The target is a DUF493 domain-containing protein from Fibrobacter sp.

Target sequence: MTQQKKAQITYPCNWTYKIIGLNKKSMIDASQAILNHHSYSLKDSNSSKSGKYISLEINLIVQNEEQRNNIYKEFVQHESIKMVI

Starting nanobody, numbered sequentially: QVQLQESGGGLVQAGGSLRLSCAASGRTSSINQYGWFRQAPGKEREFVAAILWYEDVSYDADSVKGRFAISRDNAKNTVYLQMNSLKPEDTAVYYCAALTPNSYGYEGGSYAYWGQGTQVTVSS

Modelled complex:
Amino acid sequence: MTQQKKAQITYPCNWTYKIIGLNKKSMIDASQAILNHHSYSLKDSNSSKSGKYISLEINLIVQNEEQRNNIYKEFVQHESIKMVI
Amino acid sequence: QVQLQESGGGLVQAGGSLRLSCAASGRTSSINQYGWFRQAPGKEREFVAAILWYEDVSYDADSVKGRFAISRDNAKNTVYLQMNSLKPEDTAVYYCAALTPNSYGYEGGSYAYWGQGTQVTVSS
Repeated sequence: MTQQKKAQITYPCNWTYKIIGLNKKSMIDASQAILNHHSYSLKDSNSSKSGKYISLEINLIVQNEEQRNNIYKEFVQHESIKMVI
Repeated sequence: QVQLQESGGGLVQAGGSLRLSCAASGRTSSINQYGWFRQAPGKEREFVAAILWYEDVSYDADSVKGRFAISRDNAKNTVYLQMNSLKPEDTAVYYCAALTPNSYGYEGGSYAYWGQGTQVTVSS
């Protein structure tokens, strides 16, 4: 009956993407290319560097659900991004 | 359209091990990523680990790195969480979650489907 719950999100809102990849510089470049017309912040998350993957947190104000979903798709499709969590 | 069922939880002493399973059923062919999350009483839900379904990529949270390992068995549509060196602070309800490329934005961030949870209790 309730396998999915649609989020009750009021826009605009603050949203954080956590992206996972192998190379920090290329991931920063990907974020800039995807978000080139947006004001955003980028922060190293506290992920361990002993693993082979790097995580970065990208935070910005998203205006609506369509924008939020499109940014997700651009990250997950980018060759420098292995996973968005 | 997708059902996730966790199993394998229980009571275990500190230092012990448990293996959680998440069996997926229904229209699972579009799922590209699974995750494990946990929630202790009075705390926010916390990411534990994620794994891609079609690639050999997985990622563990720092709090469990080296102790927990996510894995999958594609033939059984099942994801596992091996939990070793358990500590009392690992006590929580553990949830399996699944993500499709078109499901981003559901409650819980990127994951559209959630299991009902399995309790893990670690005693001293």

Every structure and binding outcome here is a prediction from a modeled interface, not a measurement.

The first trial was Y59E in the binder's CDR2. The tyrosine lay against the target's I20, S47, Y53 and I85 and hydrogen bonded to S47 and S55. This mutation was predicted to be highly detrimental to binding, and the starting design remained the parent, the design on which mutations were made. No reliable complex emerged. Glutamate probably lost the ring's packing while putting a charge beside nonpolar side chains.

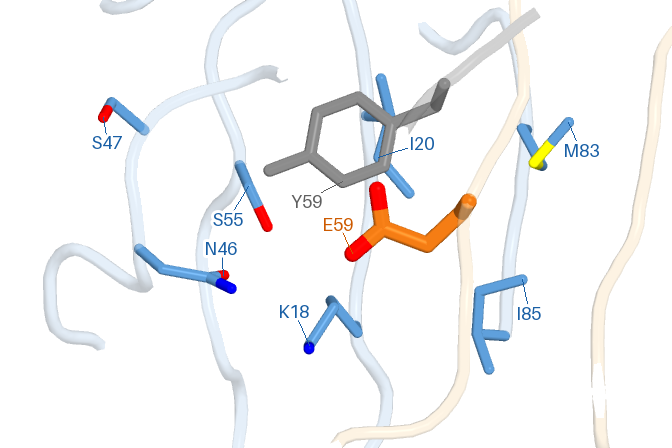
Y59E near the target's I20, S47, S55 and I85, with the old side chain gray, the new one orange and target residues blue. Only one of the repeated predictions is pictured each time, with dashes for its possible hydrogen bonds; only those that persist from model to model count as bonds in the text.

L52F changed a CDR2 leucine that rested on the target's M83. With it in the sequence, predicted affinity was much lower, and the parent stayed. The model could not place this binder with confidence, perhaps because a rigid ring did not fit where leucine had.

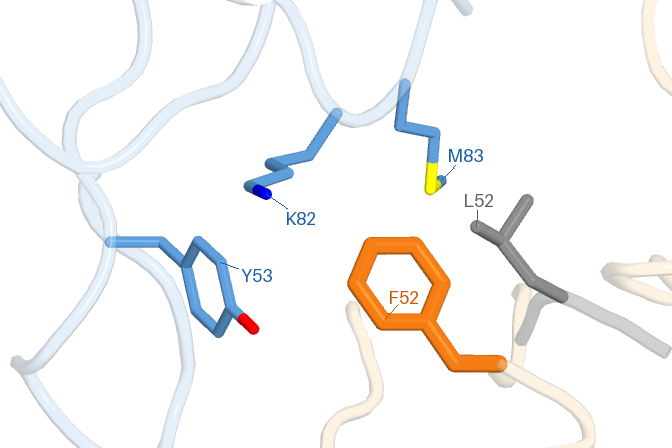
L52F beside the target's Y53, K82 and M83.

Y111E replaced a CDR3 tyrosine that only grazed the target's I85. The variant came out ahead in predicted affinity and became the parent. E111 made no lasting contact, but the binder shifted. Its E55 formed a salt bridge with the target's K82, its D56 backbone hydrogen bonded to Y53, and its Y59 packed against S55, while its Y104 left the target's W15 and Y17. The benefit seemed to come indirectly, through the new pose.

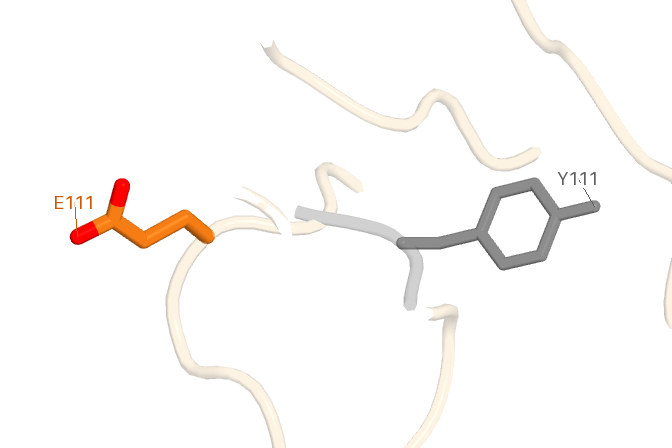
Y111E with the old binder laid onto the new pose and no target residue close enough to draw.

E107Y changed a CDR3 glutamate that brushed the target's W15. It was predicted to benefit binding and was carried forward. The tyrosine also touched W15 only lightly, and the binder lost the new salt bridge along with hydrogen bonds to the target's Y53 and S47. An uncharged ring may be a better neighbor for tryptophan, but the contacts did not explain the gain.

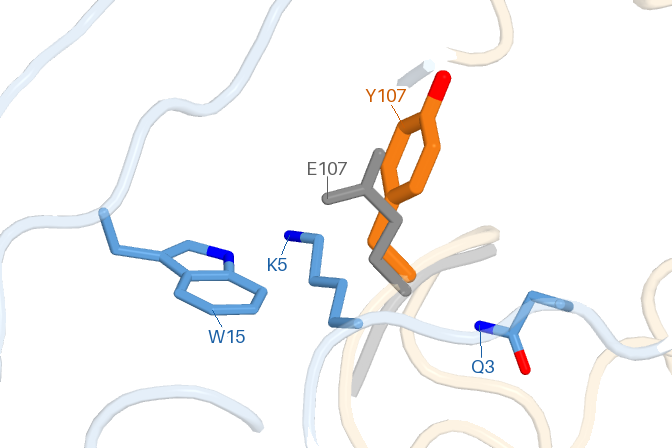
E107Y near the target's Q3, K5 and W15.

W53R+Y59H+Y106F came next. The binder's W53 had no stable contact, its Y59 lay against the target's I20, Y53 and S55, and its Y106 against I85. Once these mutations were in, modeled affinity was higher, and this became the parent. In a shifted pose, H59 packed against the target's K18, I20 and I85, while R53 and F106 held no lasting contact. The binder's backbone gained hydrogen bonds from S103 to the target's K73 and from G108 to R68. Histidine kept a flat ring at 59, which may explain why it was tolerated where glutamate was not, but no single mutation could be credited.

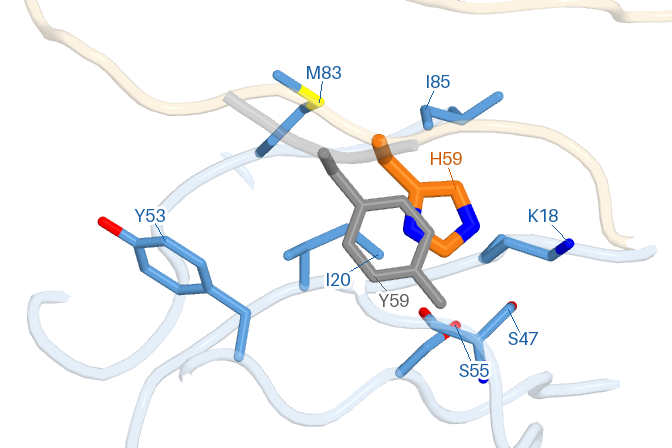
Y59H among the target's K18, I20, Y53, S55 and I85.

I51M altered a CDR2 residue at the fringe of the target's M83. Its predicted affinity came out about even with the parent's, so it was not kept. Methionine was just as peripheral. The binder's Q33 picked up packing on the target's M83 and a hydrogen bond to the V84 backbone, to no clear advantage.

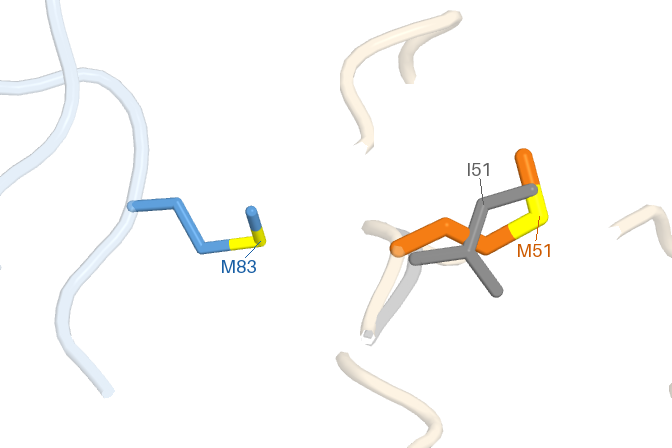
I51M near the target's M83.

L99A shortened a CDR3 leucine in light contact with the target's Y72. It was predicted to harm binding and was dropped. Alanine lost that contact, and although the binder's Q33 settled against M83, its backbone hydrogen bonds from P101 and S103 to the target's K73 and from G108 to R68 disappeared. The leucine may have mattered mainly as a support for the loop.

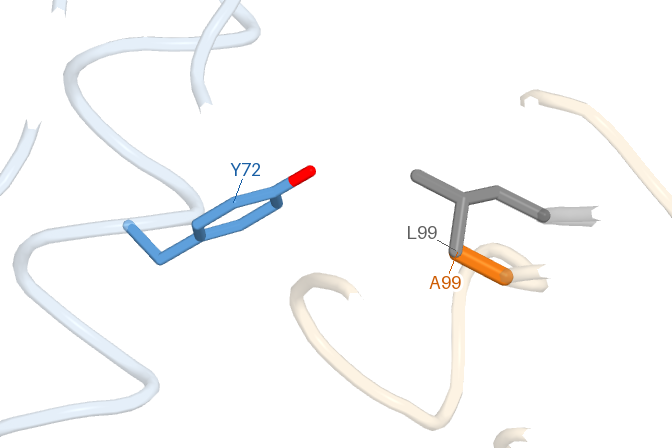
L99A near the target's Y72.

S58V changed a CDR2 serine that skimmed the target's M83. Predicted affinity was essentially unchanged, and the parent stayed. Valine made the same marginal contact, so the added nonpolar surface apparently found little to cover.

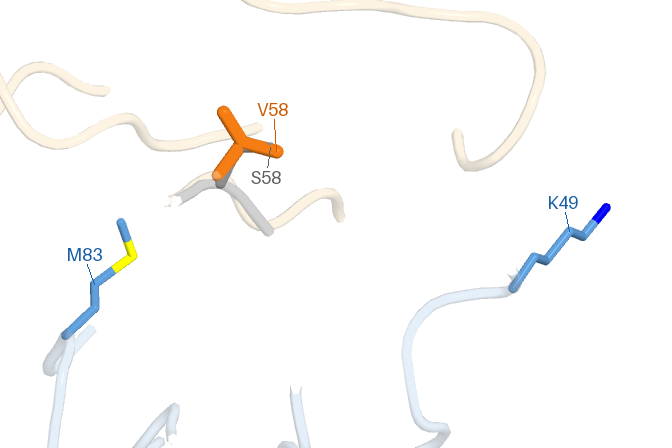
S58V near the target's K49 and M83.

V57E replaced a CDR2 valine nestled against the target's Y53, K82 and M83. The variant fell behind the parent in predicted affinity and was set aside. Glutamate kept only the packing against K82, with no salt bridge. The pose moved, bringing the binder's D62 against the target's S47 and breaking its S103 bond to K73. Despite the lysine, this patch seemed to prefer a nonpolar partner.

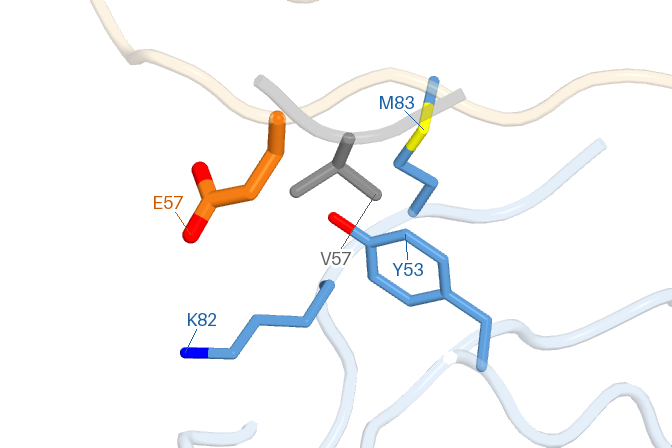
V57E beside the target's Y53, K82 and M83.

Y104D+G105S+Y107F was made in CDR3. The binder's Y104 lay along the target's N69, Y72 and K73, its G105 backbone hydrogen bonded to Y72, and its Y107 by now packed on W15. The combination was predicted to be very damaging to binding and was rejected. D104 hydrogen bonded to the target's N69 but sat near the like charge of E65. S105 packed against Y72 without the hydrogen bond, and F107 only grazed A7, I9 and W15. The pose shifted, and the backbone bonds to K73 and R68 went too. Charge repulsion and lost ring packing were plausible causes, though no mutation was tested alone.

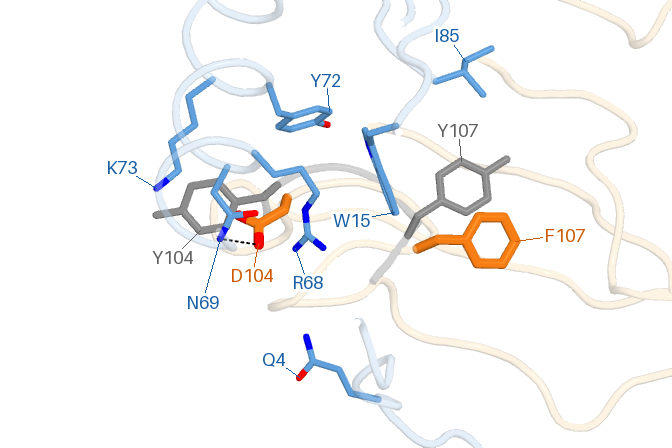
Y104D and Y107F with the target's W15, R68, N69, Y72 and K73.

In D56G+V57L+S103T, the binder's D56 had been just touching the target's Y53, its V57 packing on Y53, K82 and M83, and its S103 bonding through the backbone to K73. With these mutations, expected affinity was lower, so the parent stayed. L57 kept valine's partners, but G56 had no stable contact and T103 merely brushed Y72. The backbone bonds to K73 and R68 were lost, which suggested trouble in CDR3 without isolating its cause.

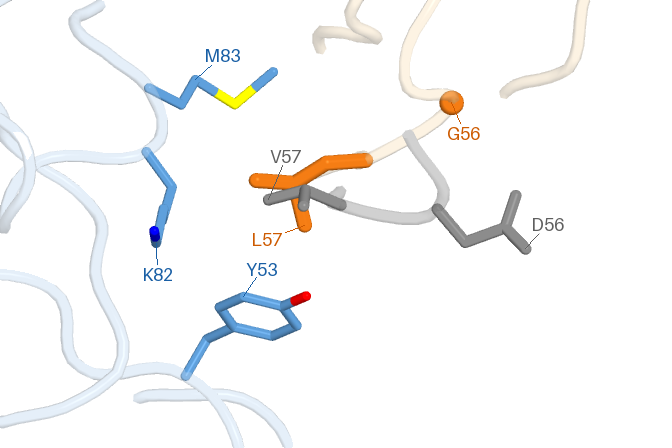
V57L and D56G near the target's Y53, K82 and M83.

G108T replaced the CDR3 glycine whose backbone hydrogen bonded to the target's R68. The variant trailed the parent in modeled affinity and was not kept. Threonine lost the bond and made no lasting contact of its own. Reaching R68 may require a backbone shape or a close approach that glycine allows most easily.

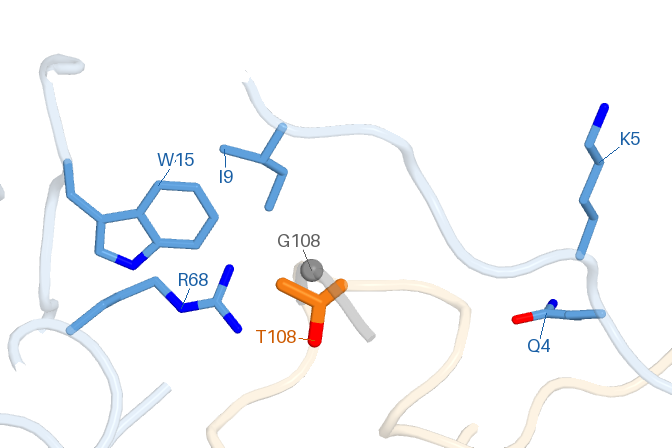
G108T near the target's I9, W15 and R68.

V57I enlarged the binder's valine on the target's Y53, K82 and M83. It was predicted to be roughly neutral for binding, and the parent stayed. Isoleucine held on to Y53 and K82 but not M83. A similar branched, nonpolar side chain apparently served about as well.

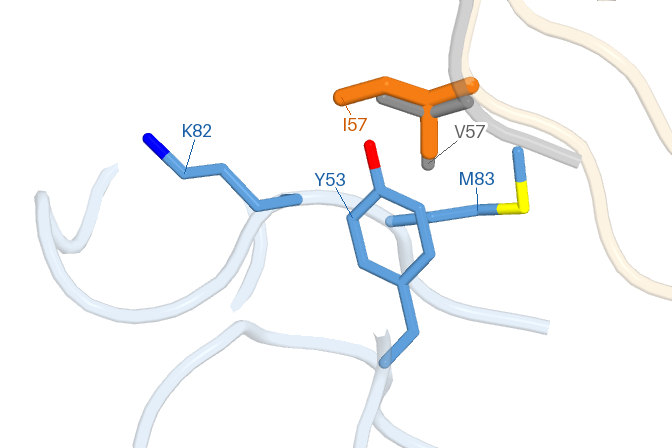
V57I beside the target's Y53, K82 and M83.

E55Q+S103E+G108Y changed the binder's E55, which only skirted the target's K82, and both S103 and G108, whose backbones bonded to K73 and R68. With these in place, predicted affinity was far lower, and the variant was discarded. Q55 had no stable contact, E103 grazed the target's Y72 and Y108 grazed A7. The pose moved, the backbone bonds to K73 and R68 broke, and the binder's E111 ended up near the target's E65, a like charge. A displaced CDR3 was the likely problem.

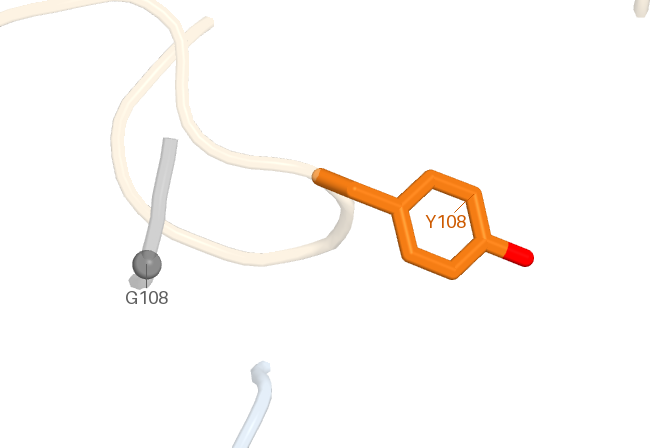
G108Y with the old binder laid onto the new pose and no target residue close enough to draw.

S103E was then tried alone, again at the serine whose backbone bonded to the target's K73. It came out behind the parent in computed affinity and was dropped. Glutamate formed no salt bridge with K73 and only brushed Y72, and the binder's P101 and G108 lost their backbone bonds as well. This mutation was thus enough to do harm, though less than the preceding combination. As with threonine, a larger residue here may have unsettled the loop.

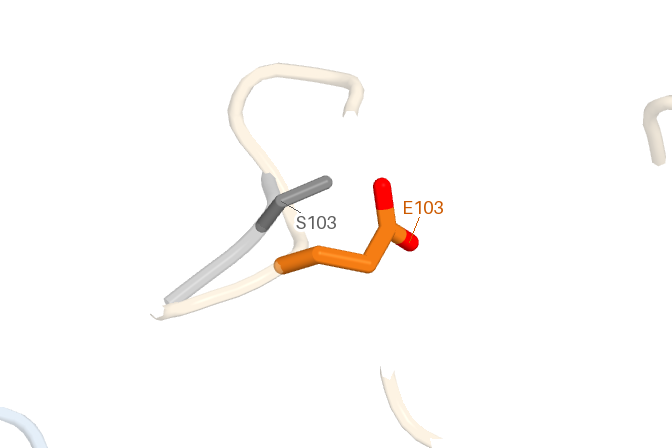
S103E, with no target residue close enough to draw.

A50Y enlarged a CDR2 alanine tucked against the target's M83 and I85. It was predicted to be severely detrimental to binding, and the parent stayed. No dependable pose was found, most likely because the snug space could not take a tyrosine.

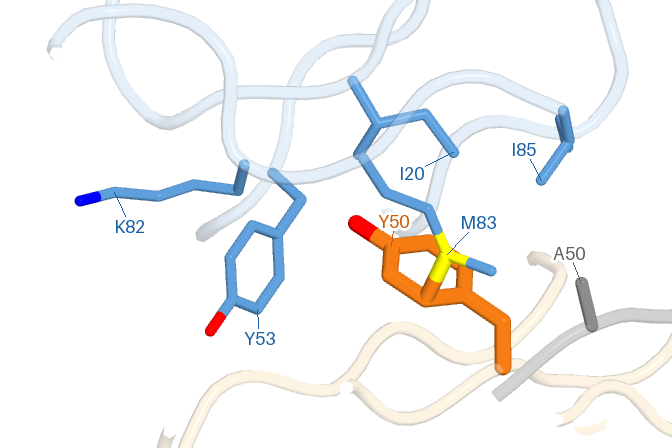
A50Y among the target's I20, Y53, M83 and I85.

N102W changed a CDR3 asparagine in slight contact with the target's K73. Modeled affinity stayed about the same, and the mutation was not kept. Tryptophan found no steady partner, suggesting that this side chain pointed away from the interface.

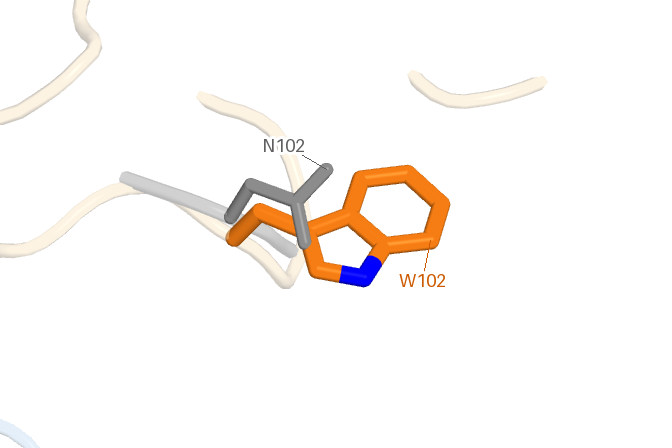
N102W, with no target residue close enough to draw.

L99V+Y107N+G108N altered the binder's L99, lightly touching the target's Y72, its Y107, packed on W15, and its G108, bonded to R68. The variant ranked below the parent in predicted affinity and was rejected. V99 lost its contact, N107 still lay on W15, and N108 only grazed A7. The binder gained contacts from Q33 to the target's M83 and V84 and from E111 to K6, but lost the backbone bonds to K73 and R68. That fitted the earlier results at 99 and 108, though the blame could not be apportioned.

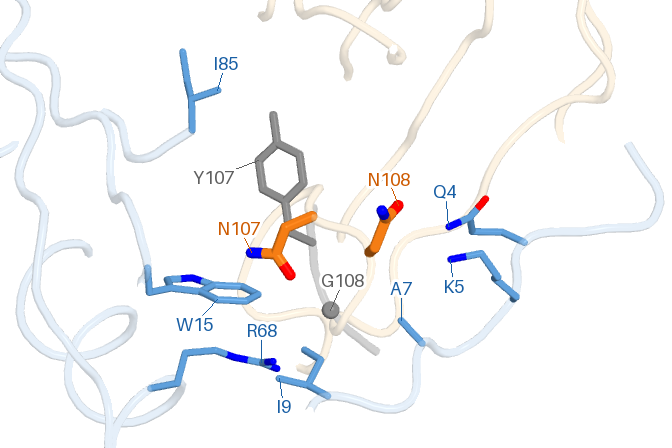
G108N and Y107N near the target's A7, W15 and R68.

The best design overall carried W53R+Y59H+Y106F+E107Y+Y111E. It had a confidently modeled interface and was predicted to bind far better than the starting nanobody.

Final sequence: QVQLQESGGGLVQAGGSLRLSCAASGRTSSINQYGWFRQAPGKEREFVAAILRYEDVSHDADSVKGRFAISRDNAKNTVYLQMNSLKPEDTAVYYCAALTPNSYGFYGGSEAYWGQGTQVTVSS

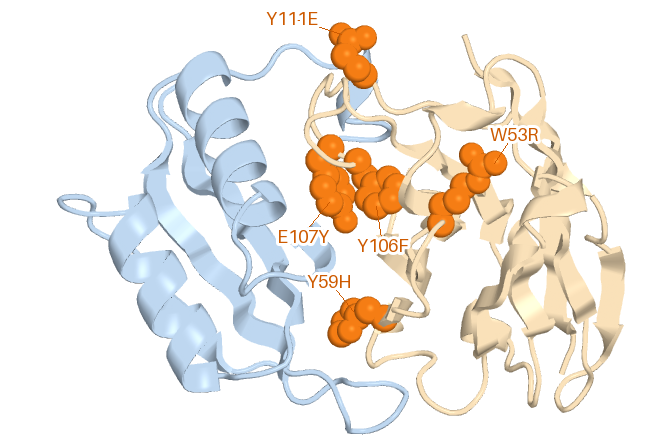
The final complex, with the target pale blue, the binder pale orange and side chains that differ from the start as orange spheres.

The predictions favored a close, mostly nonpolar fit over the target's strand residues I20, M83 and I85 and the neighboring Y53. On the binder, that meant F47 against I85, a small residue at 50, leucine at 52, valine or isoleucine at 57, and a ring at 59, histidine in the best design. Large rings at 50 or 52 and glutamate at 57 or 59 were changes to avoid.

They also favored a CDR3 that laid Y104 along the target's helix at N69, Y72 and K73, put Y107 on W15, and hydrogen bonded through its backbone at P101, S103, G105 and G108 to K73, Y72 and R68. Keeping L99, S103 and G108 appeared to preserve that arrangement, while acidic residues near the target's E65 turned up only in poorly ranked designs. The substitutions tried at binder positions 51, 58 and 102 made little predicted difference.